Biochemist: The starting design is a 124-residue nanobody against cytosine deaminase.

The target sequence is: MDSSAQPIRRIASNLLWTPGGIVRNPLLTLAPDGWVVAVGSCSDPDRLAATEFYAGLLVPDFPADYRTAFERLCRDSATPLPELLAQTVTPGGVLVVISGLDYESMRLTSRSQIRRL

The nanobody sequence is: EVQLVESGGGVVQPGGSLRLSCAASGFTISDYAMYWYRQAAGIERELIASIFRDGSTNYADSVKGRFTISRDNSENTMYLQMNSLRAEDTGLYYCVKLLFSARVIEVSEKFLHWGQGTLVTVSS

Predicted structure:
């Protein structure tokens, strides 16, 4: 849950889903109010002080009831996740990271997990 | 499918005015940060105006006080009012959408969806 007093956060991951395609090595900066205010990439996130790293796929605009939405997505492990996300995301949603994918096929597995950031 | 269709470009004399329009489809324009970029020949694209979800705006110093970005949510259309035009304002003007709903002030071009552009020529 967002709070008006939250500090600035820098979040890095392996991948970022966007409607335009997957972006590698994303670096997102979140303002204290929870808004994403900068989007870039960093091939060496370990160089950046005070950066949180989450392995997996970052997804902006994920539904706020993300556990329920994720459970629905997990029922379809045959369709690549990027295709499912195009029909799942909604403006004003939350930032999540989805881990435990089959990264060769970009499909959810029984080990896949979601975390709200 | 997201589409951005710019219009309103043309030839105008120095000191003149033009109003550019960007008709958006496939998304609700007020849900995303929207931008105007321009590109003069031989120069990199320049971000000149931004309008964010909350309606706040930002301008490049080169156009501040002369250009005004706005939107009409009922028409799903963004505008750029350009006054006091100069020869240096000549270029191709692009309507641009951020790919996800955020307030991004510093954005890499790979996170942007671009329109086709409309040409503005300021000449005597």

How does it sit on the target?

Structural biologist: All the structures and binding effects here are computed, and however plausible, none is measured. Numbering is sequential along each chain, with no antibody scheme.

The nanobody docks mainly through CDR3. Its Phe100 lies against target Val39 and Pro60, and its Phe111 covers target Leu16, Thr18, Val23 and Val39, a largely nonpolar patch of strands. Binder Ser101 hydrogen-bonds to target Asp61 and the backbone of Gly92. Binder residues Ala102 to Ile105 run alongside target Trp35 to Val39, making backbone hydrogen bonds to Val36 and Val37. From CDR1, Asp31 and Tyr32 rest on target Pro91.

Biochemist: What does the first round, R53T/K110E, do?

Structural biologist: It is predicted to boost binding, and it becomes the baseline, the design on which further substitutions are made. In CDR2, Arg53 grazes target Gly92, whereas Thr53 grazes target Trp35. In CDR3, Lys110 rests on target Val23, while Glu110 only brushes that valine and target Ser41. Such light contacts don't explain the gain, and neither substitution can be credited alone.

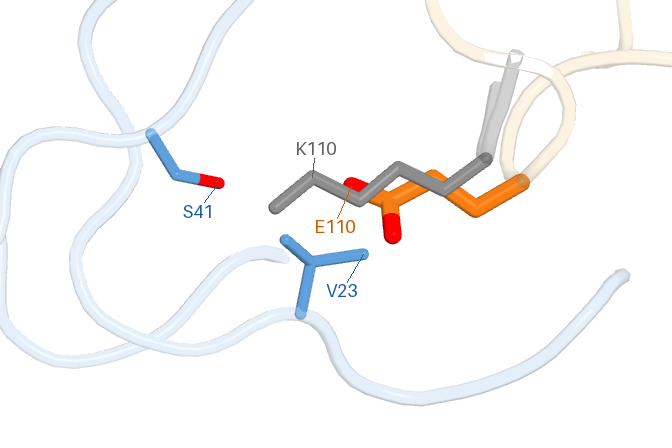
K110E is shown near target Val23 and Ser41, with the old side chain gray, the new one orange and target residues blue. The close-ups each come from a single predicted structure, whose polar contacts are dashed; some don't hold up in repeat predictions, and the text doesn't count them.

Biochemist: What about D31F?

Structural biologist: Predicted affinity decreases, so Asp31 stays. Both side chains lie against target Pro91, and binder Phe100 even gains a contact with target Val36. An aromatic ring often suits a proline, and the contacts leave this loss unexplained.

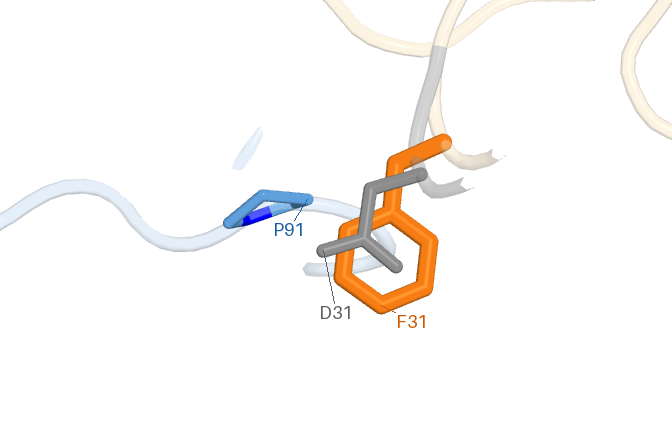
D31F is shown beside target Pro91.

Biochemist: And D31G, at the same position?

Structural biologist: That is predicted to diminish binding too. Glycine has no side chain, and the contact with target Pro91 disappears. That may account for this loss, though phenylalanine shows that merely touching the proline is not enough to match aspartate.

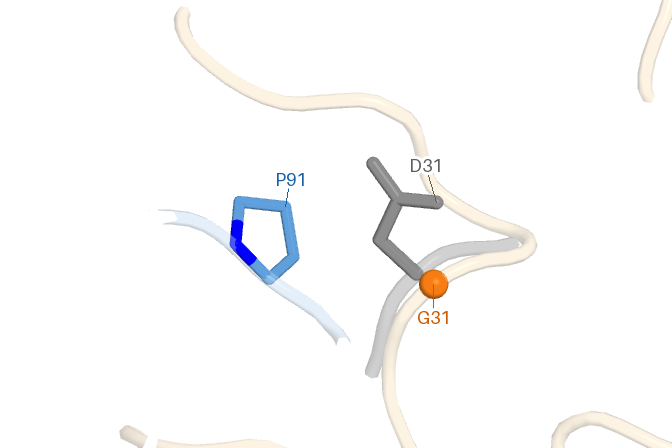
D31G is shown beside target Pro91.

Biochemist: How does R103L/E110D fare?

Structural biologist: It is predicted to be severely damaging. In the baseline, Arg103 lies against target Trp35 and pairs its backbone with target Val36, while Glu110 skims target Val23 and Ser41. The variant cannot be placed reliably, so its contacts are unknown. Branched leucine may suit the tryptophan less well than arginine does, but the shorter acid could also contribute.

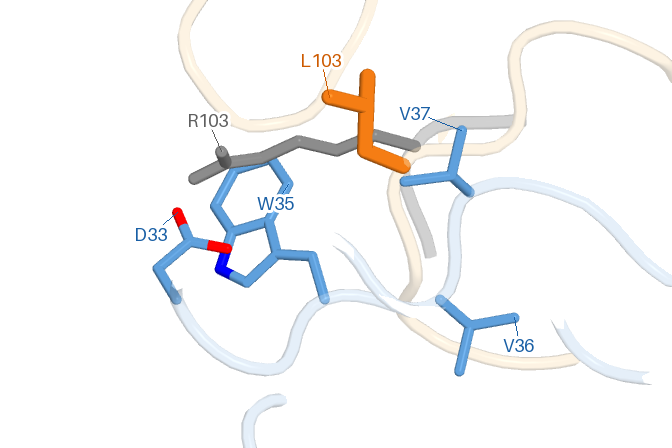
R103L is shown with target Trp35, Val36 and Val37.

Biochemist: What happens with S101R/R103M?

Structural biologist: Predicted binding is greatly reduced, and no dependable arrangement of the complex emerges. Binder Ser101 normally hydrogen-bonds to target Asp61 and Gly92. Arginine might seem a good partner for that aspartate, but it may be too long for the space. Methionine simultaneously alters the side chain facing target Trp35, so the causes can't be separated.

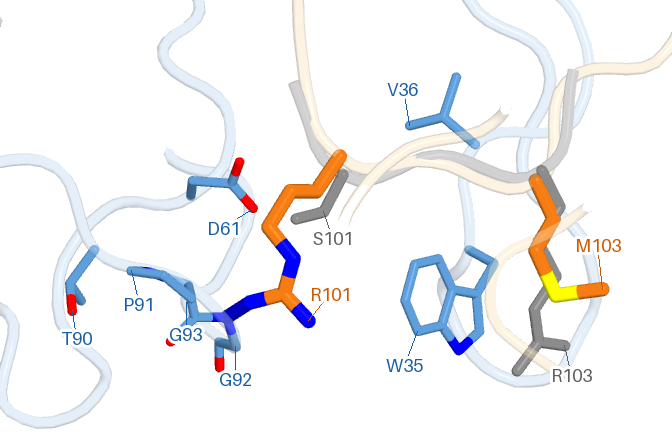
S101R/R103M is shown with target Trp35, Val36, Asp61 and Gly92.

Biochemist: What does V104Y do?

Structural biologist: It is expected to reduce affinity sharply. Binder Val104 fits against target Val36, Val37 and Ala38, and with tyrosine the docking becomes uncertain. This substitution comes alone, so the loss belongs to it. Probably a large ring with a polar tip can't be accommodated where the chains run so close.

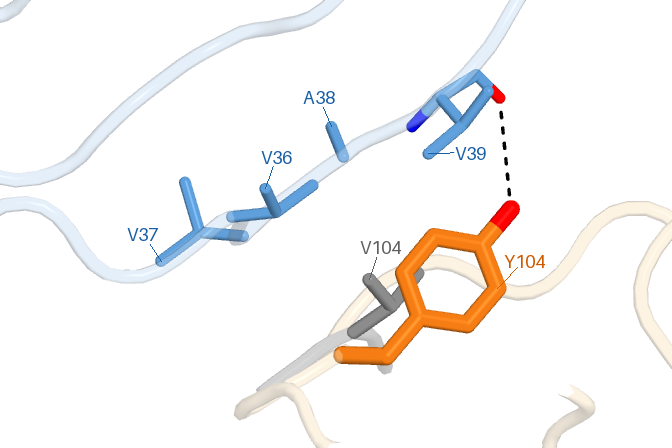
V104Y is shown with target Val36, Val37, Ala38 and Val39.

Biochemist: And V104I?

Structural biologist: It is predicted to be tolerated, with no clear gain, so the baseline keeps valine. Isoleucine still meets target Val37 and Ala38, though no longer Val36. Set beside tyrosine, this suggests that the site suits a compact, branched aliphatic side chain, with room for an extra carbon.

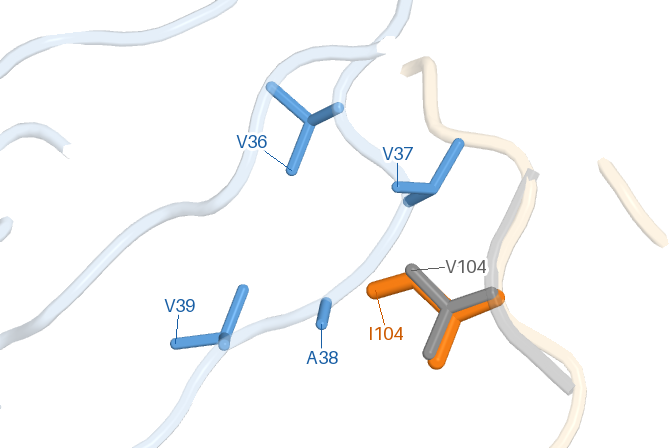
V104I is shown with target Val36, Val37, Ala38 and Val39.

Biochemist: What comes of S101G/F111A?

Structural biologist: Predicted affinity decreases steeply, leaving no trustworthy model of the complex. Glycine removes the hydroxyl that binder Ser101 offers near target Asp61 and Gly92. Alanine removes the ring that covers target Leu16, Thr18, Val23 and Val39. Either the polar or the hydrophobic loss could be responsible, or both.

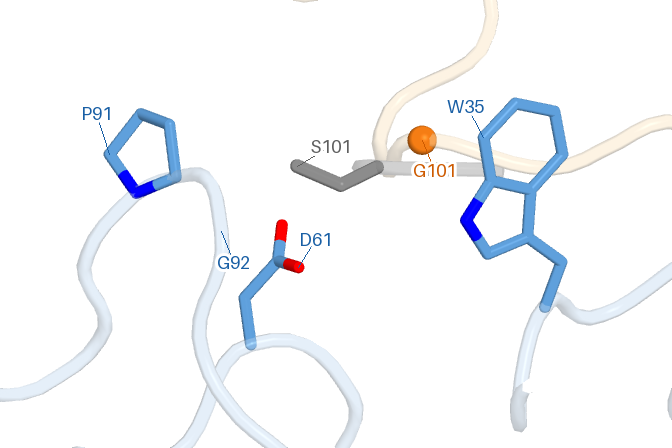
S101G is shown with target Trp35, Asp61, Pro91 and Gly92.

Biochemist: How about the round with L99Y/S101N?

Structural biologist: The pair is predicted to diminish binding. In CDR3, Tyr99 settles against target Thr18, Pro19 and Gly20, which leucine only grazes. Binder Asn101 lies against target Trp35 and Pro91 and keeps its backbone hydrogen bond to Asp61. However, serine's other bonds, to target Asp61 and Gly92, are gone, and binder Phe100 loses touch with target Thr18. The added packing apparently fails to repay those losses.

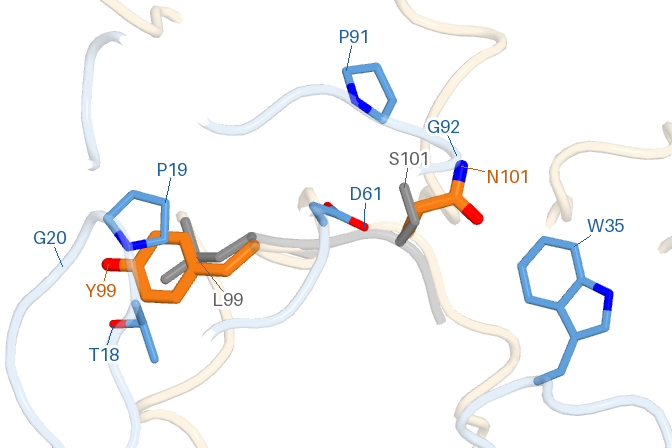
L99Y/S101N is shown with target Thr18, Pro19, Gly20, Trp35, Asp61 and Pro91.

Biochemist: What is the result of A102S/R103S?

Structural biologist: It is predicted to be highly damaging. Binder Ala102 normally touches target Val36, and Arg103 covers target Trp35. The variant's placement is too uncertain to read, but serines would put a hydroxyl beside a nonpolar valine and leave little to cover the tryptophan, both plausible costs.

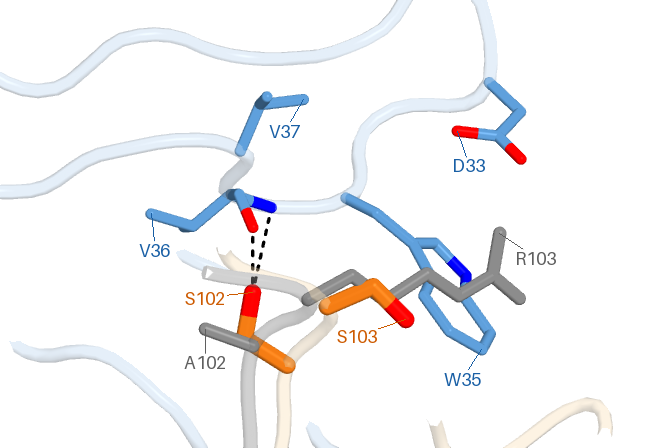
A102S/R103S is shown with target Trp35, Val36 and Val37.

Biochemist: And Y32W/R103H?

Structural biologist: This pair is expected to enhance affinity, and both substitutions enter the baseline. Binder Trp32 rests on target Pro91, as tyrosine does. Binder His103 preserves both the contact with target Trp35 and the backbone hydrogen bond to Val36. With the same partners, the gain may come from fit: tryptophan offers proline a broader face, and histidine, like arginine, has a flat group to lay against an indole. Which matters more is unresolved.

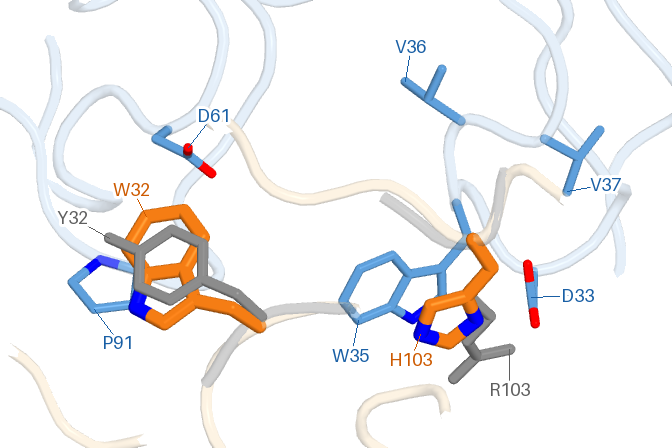
Y32W/R103H is shown with target Trp35, Val36 and Pro91.

Biochemist: What does W32G/A102F do to that baseline?

Structural biologist: Predicted binding is drastically reduced, with no reliable docking. Glycine strips away the ring lying on target Pro91, while phenylalanine adds bulk where a methyl group meets target Val36. Lost packing and crowding are both reasonable guesses.

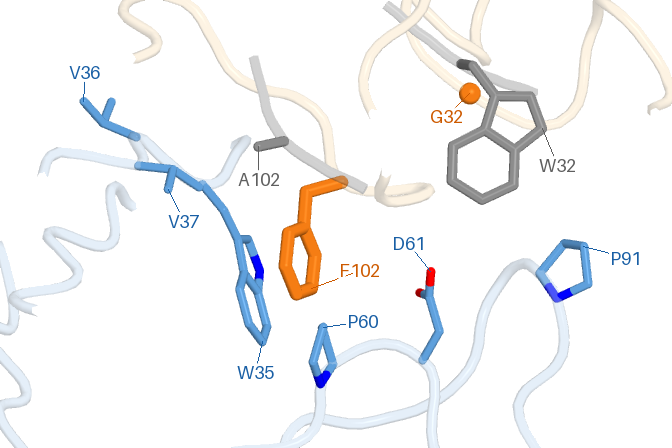
W32G/A102F is shown with target Trp35, Val36 and Pro91.

Biochemist: How does S101T/F111L come out?

Structural biologist: It is expected to reduce affinity greatly. Binder Thr101 retains serine's hydrogen bonds to target Asp61 and Gly92, trading contact with target Trp35 for packing against Asp61, Pro91 and Gly92. Binder Leu111 reaches only target Val39, giving up Leu16, Thr18 and Val23. The uncovered patch looks the likelier cause, although threonine's extra methyl can't be cleared. Chemically conservative substitutions can still be costly.

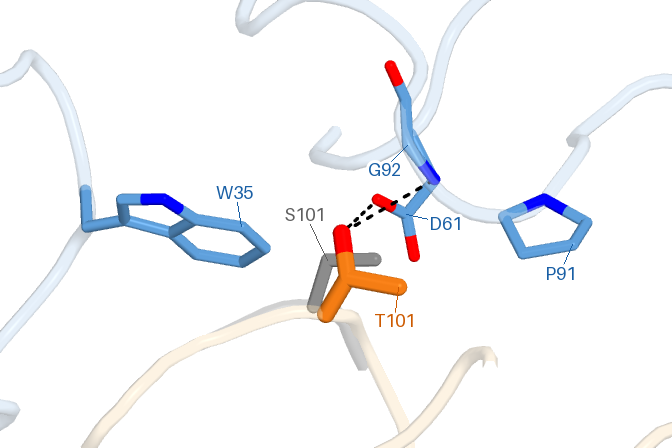
S101T is shown with target Trp35, Asp61, Pro91 and Gly92.

Biochemist: What about L99V?

Structural biologist: Predicted binding is essentially unchanged, and Leu99 stays. Leucine skims target Pro19 and Gly20, whereas valine sits more firmly on Pro19 alone. Closer contact with this target loop seems to bring little by itself.

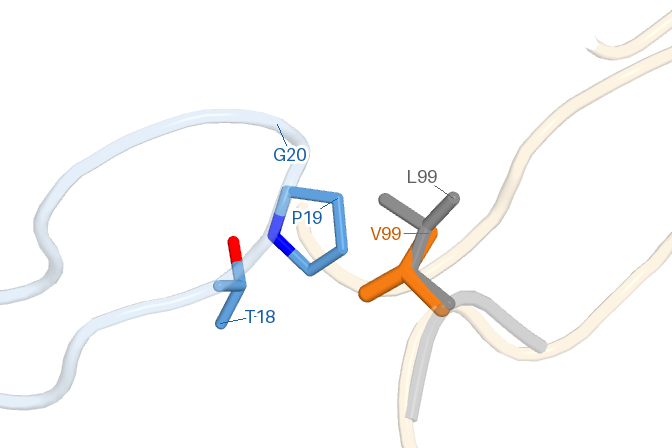
L99V is shown with target Thr18, Pro19 and Gly20.

Biochemist: And T53R/S101Y?

Structural biologist: That combination is predicted to diminish binding severely, and the nanobody's position becomes unclear. Binder Thr53 only brushes target Trp35, and arginine there is compatible with docking in the starting design. Suspicion therefore falls mainly on tyrosine, whose hydroxyl sits probably too far out to reproduce serine's bonds to target Asp61 and Gly92.

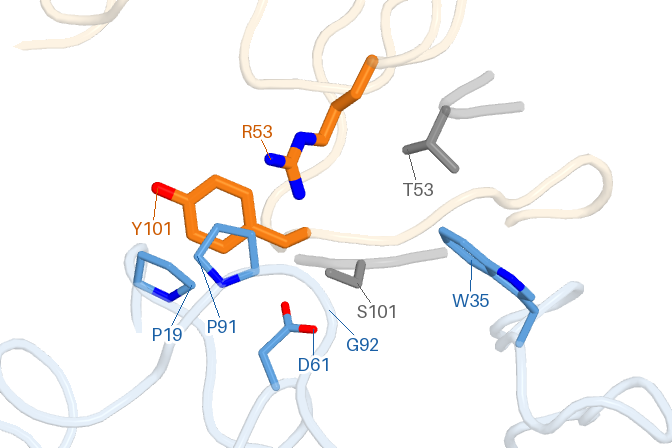
T53R/S101Y is shown with target Trp35, Asp61, Pro91 and Gly92.

Biochemist: What happens with E106G?

Structural biologist: Predicted affinity increases, and Gly106 joins the baseline. Neither glutamate nor glycine at this CDR3 position makes a lasting contact with the target, so the interface offers no direct explanation. Glycine might let the loop bend more comfortably, or removing the charge might help, but both are conjecture.

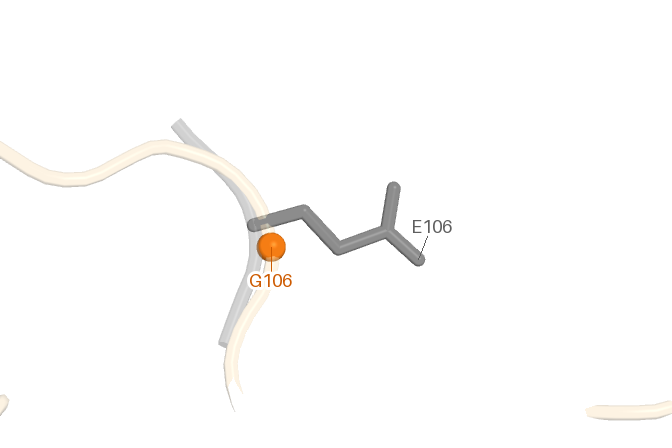
E106G is shown with no target residue close enough to be drawn.

Biochemist: How does A102F/H103T fare?

Structural biologist: It is predicted to be very damaging, and no credible bound arrangement emerges. Phenylalanine again replaces the small alanine against target Val36, and threonine removes the ring facing target Trp35. Crowding could disturb the neighboring backbone pairing, but phenylalanine at this position never appears without a second substitution, so its share is uncertain.

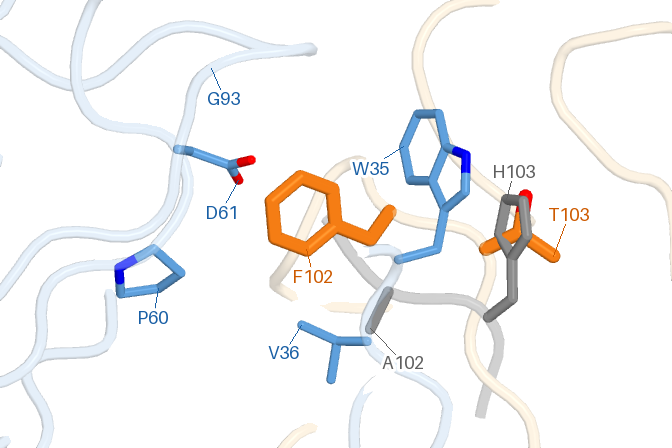
A102F/H103T is shown with target Trp35, Val36, Pro60 and Asp61.

Biochemist: What does W32Y/V107I do?

Structural biologist: Predicted binding is reduced, so the baseline stands. Binder Tyr32 still rests on target Pro91. In CDR3, Ile107 presses against target Val39, which valine only grazes, while binder Val104 loses its contact with target Val36. The smaller ring at position 32 or a shift in CDR3 could each be responsible.

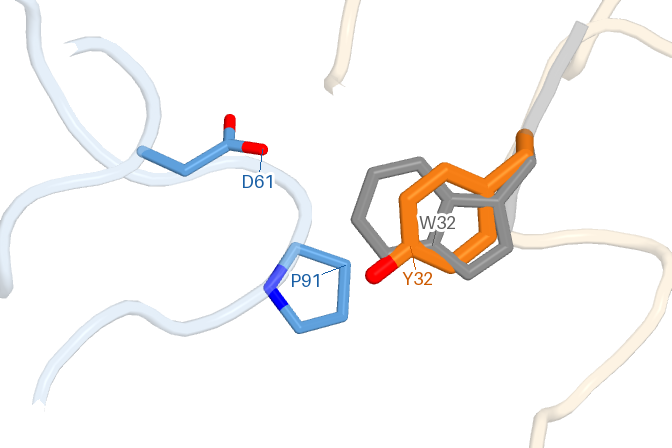
W32Y is shown with target Asp61 and Pro91.

Biochemist: Which design comes out best overall?

Structural biologist: The one carrying Y32W/R53T/R103H/E106G/K110E. Its predicted binding is greatly improved over the start, and its interface is modelled with confidence.

Its sequence is: EVQLVESGGGVVQPGGSLRLSCAASGFTISDWAMYWYRQAAGIERELIASIFTDGSTNYADSVKGRFTISRDNSENTMYLQMNSLRAEDTGLYYCVKLLFSAHVIGVSEEFLHWGQGTLVTVSS

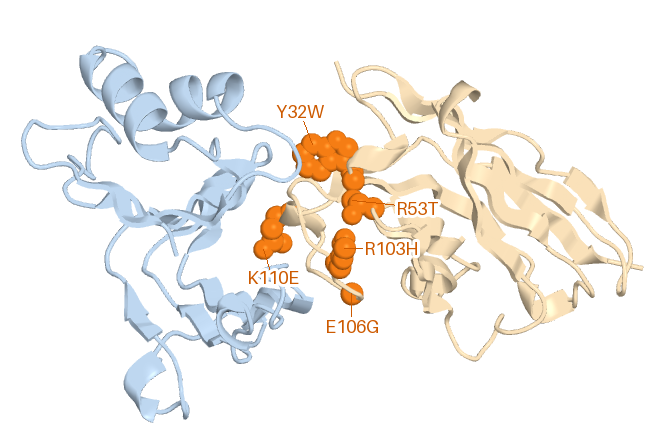
The whole final complex is shown with the target pale blue, the binder pale orange and the side chains that differ from the start as orange spheres.

Biochemist: So what does this target want from a binder?

Structural biologist: The predictions favor a CDR3 that covers the target's nonpolar strands and makes a few well-placed hydrogen bonds. That means binder Phe111 across target Leu16, Thr18, Val23 and Val39, and binder Phe100, which no round varies, on target Thr18, Val39 and Pro60. At binder position 101 they favor a small serine bonded to target Asp61 and Gyl92's backbone. Every replacement there fares worse, though always alongside another substitution.

Along target Trp35 to Ala38, they favor a small alanine at binder position 102, a flat histidine or arginine at 103, and valine or isoleucine at 104. Against target Pro91, they favor binder Asp31 and an aromatic ring at 32, possibly best as tryptophan. Binder Gly106 is favored as well, as are Thr53 and Glu110 taken together, despite little or no contact.

They argue against tyrosine at binder position 104 and against phenylalanine or glycine at 31. Less certainly, because those substitutions come in pairs, they argue against bulk at 101 or 102, and against giving up the broad, flat side chains at 32, 103 and 111.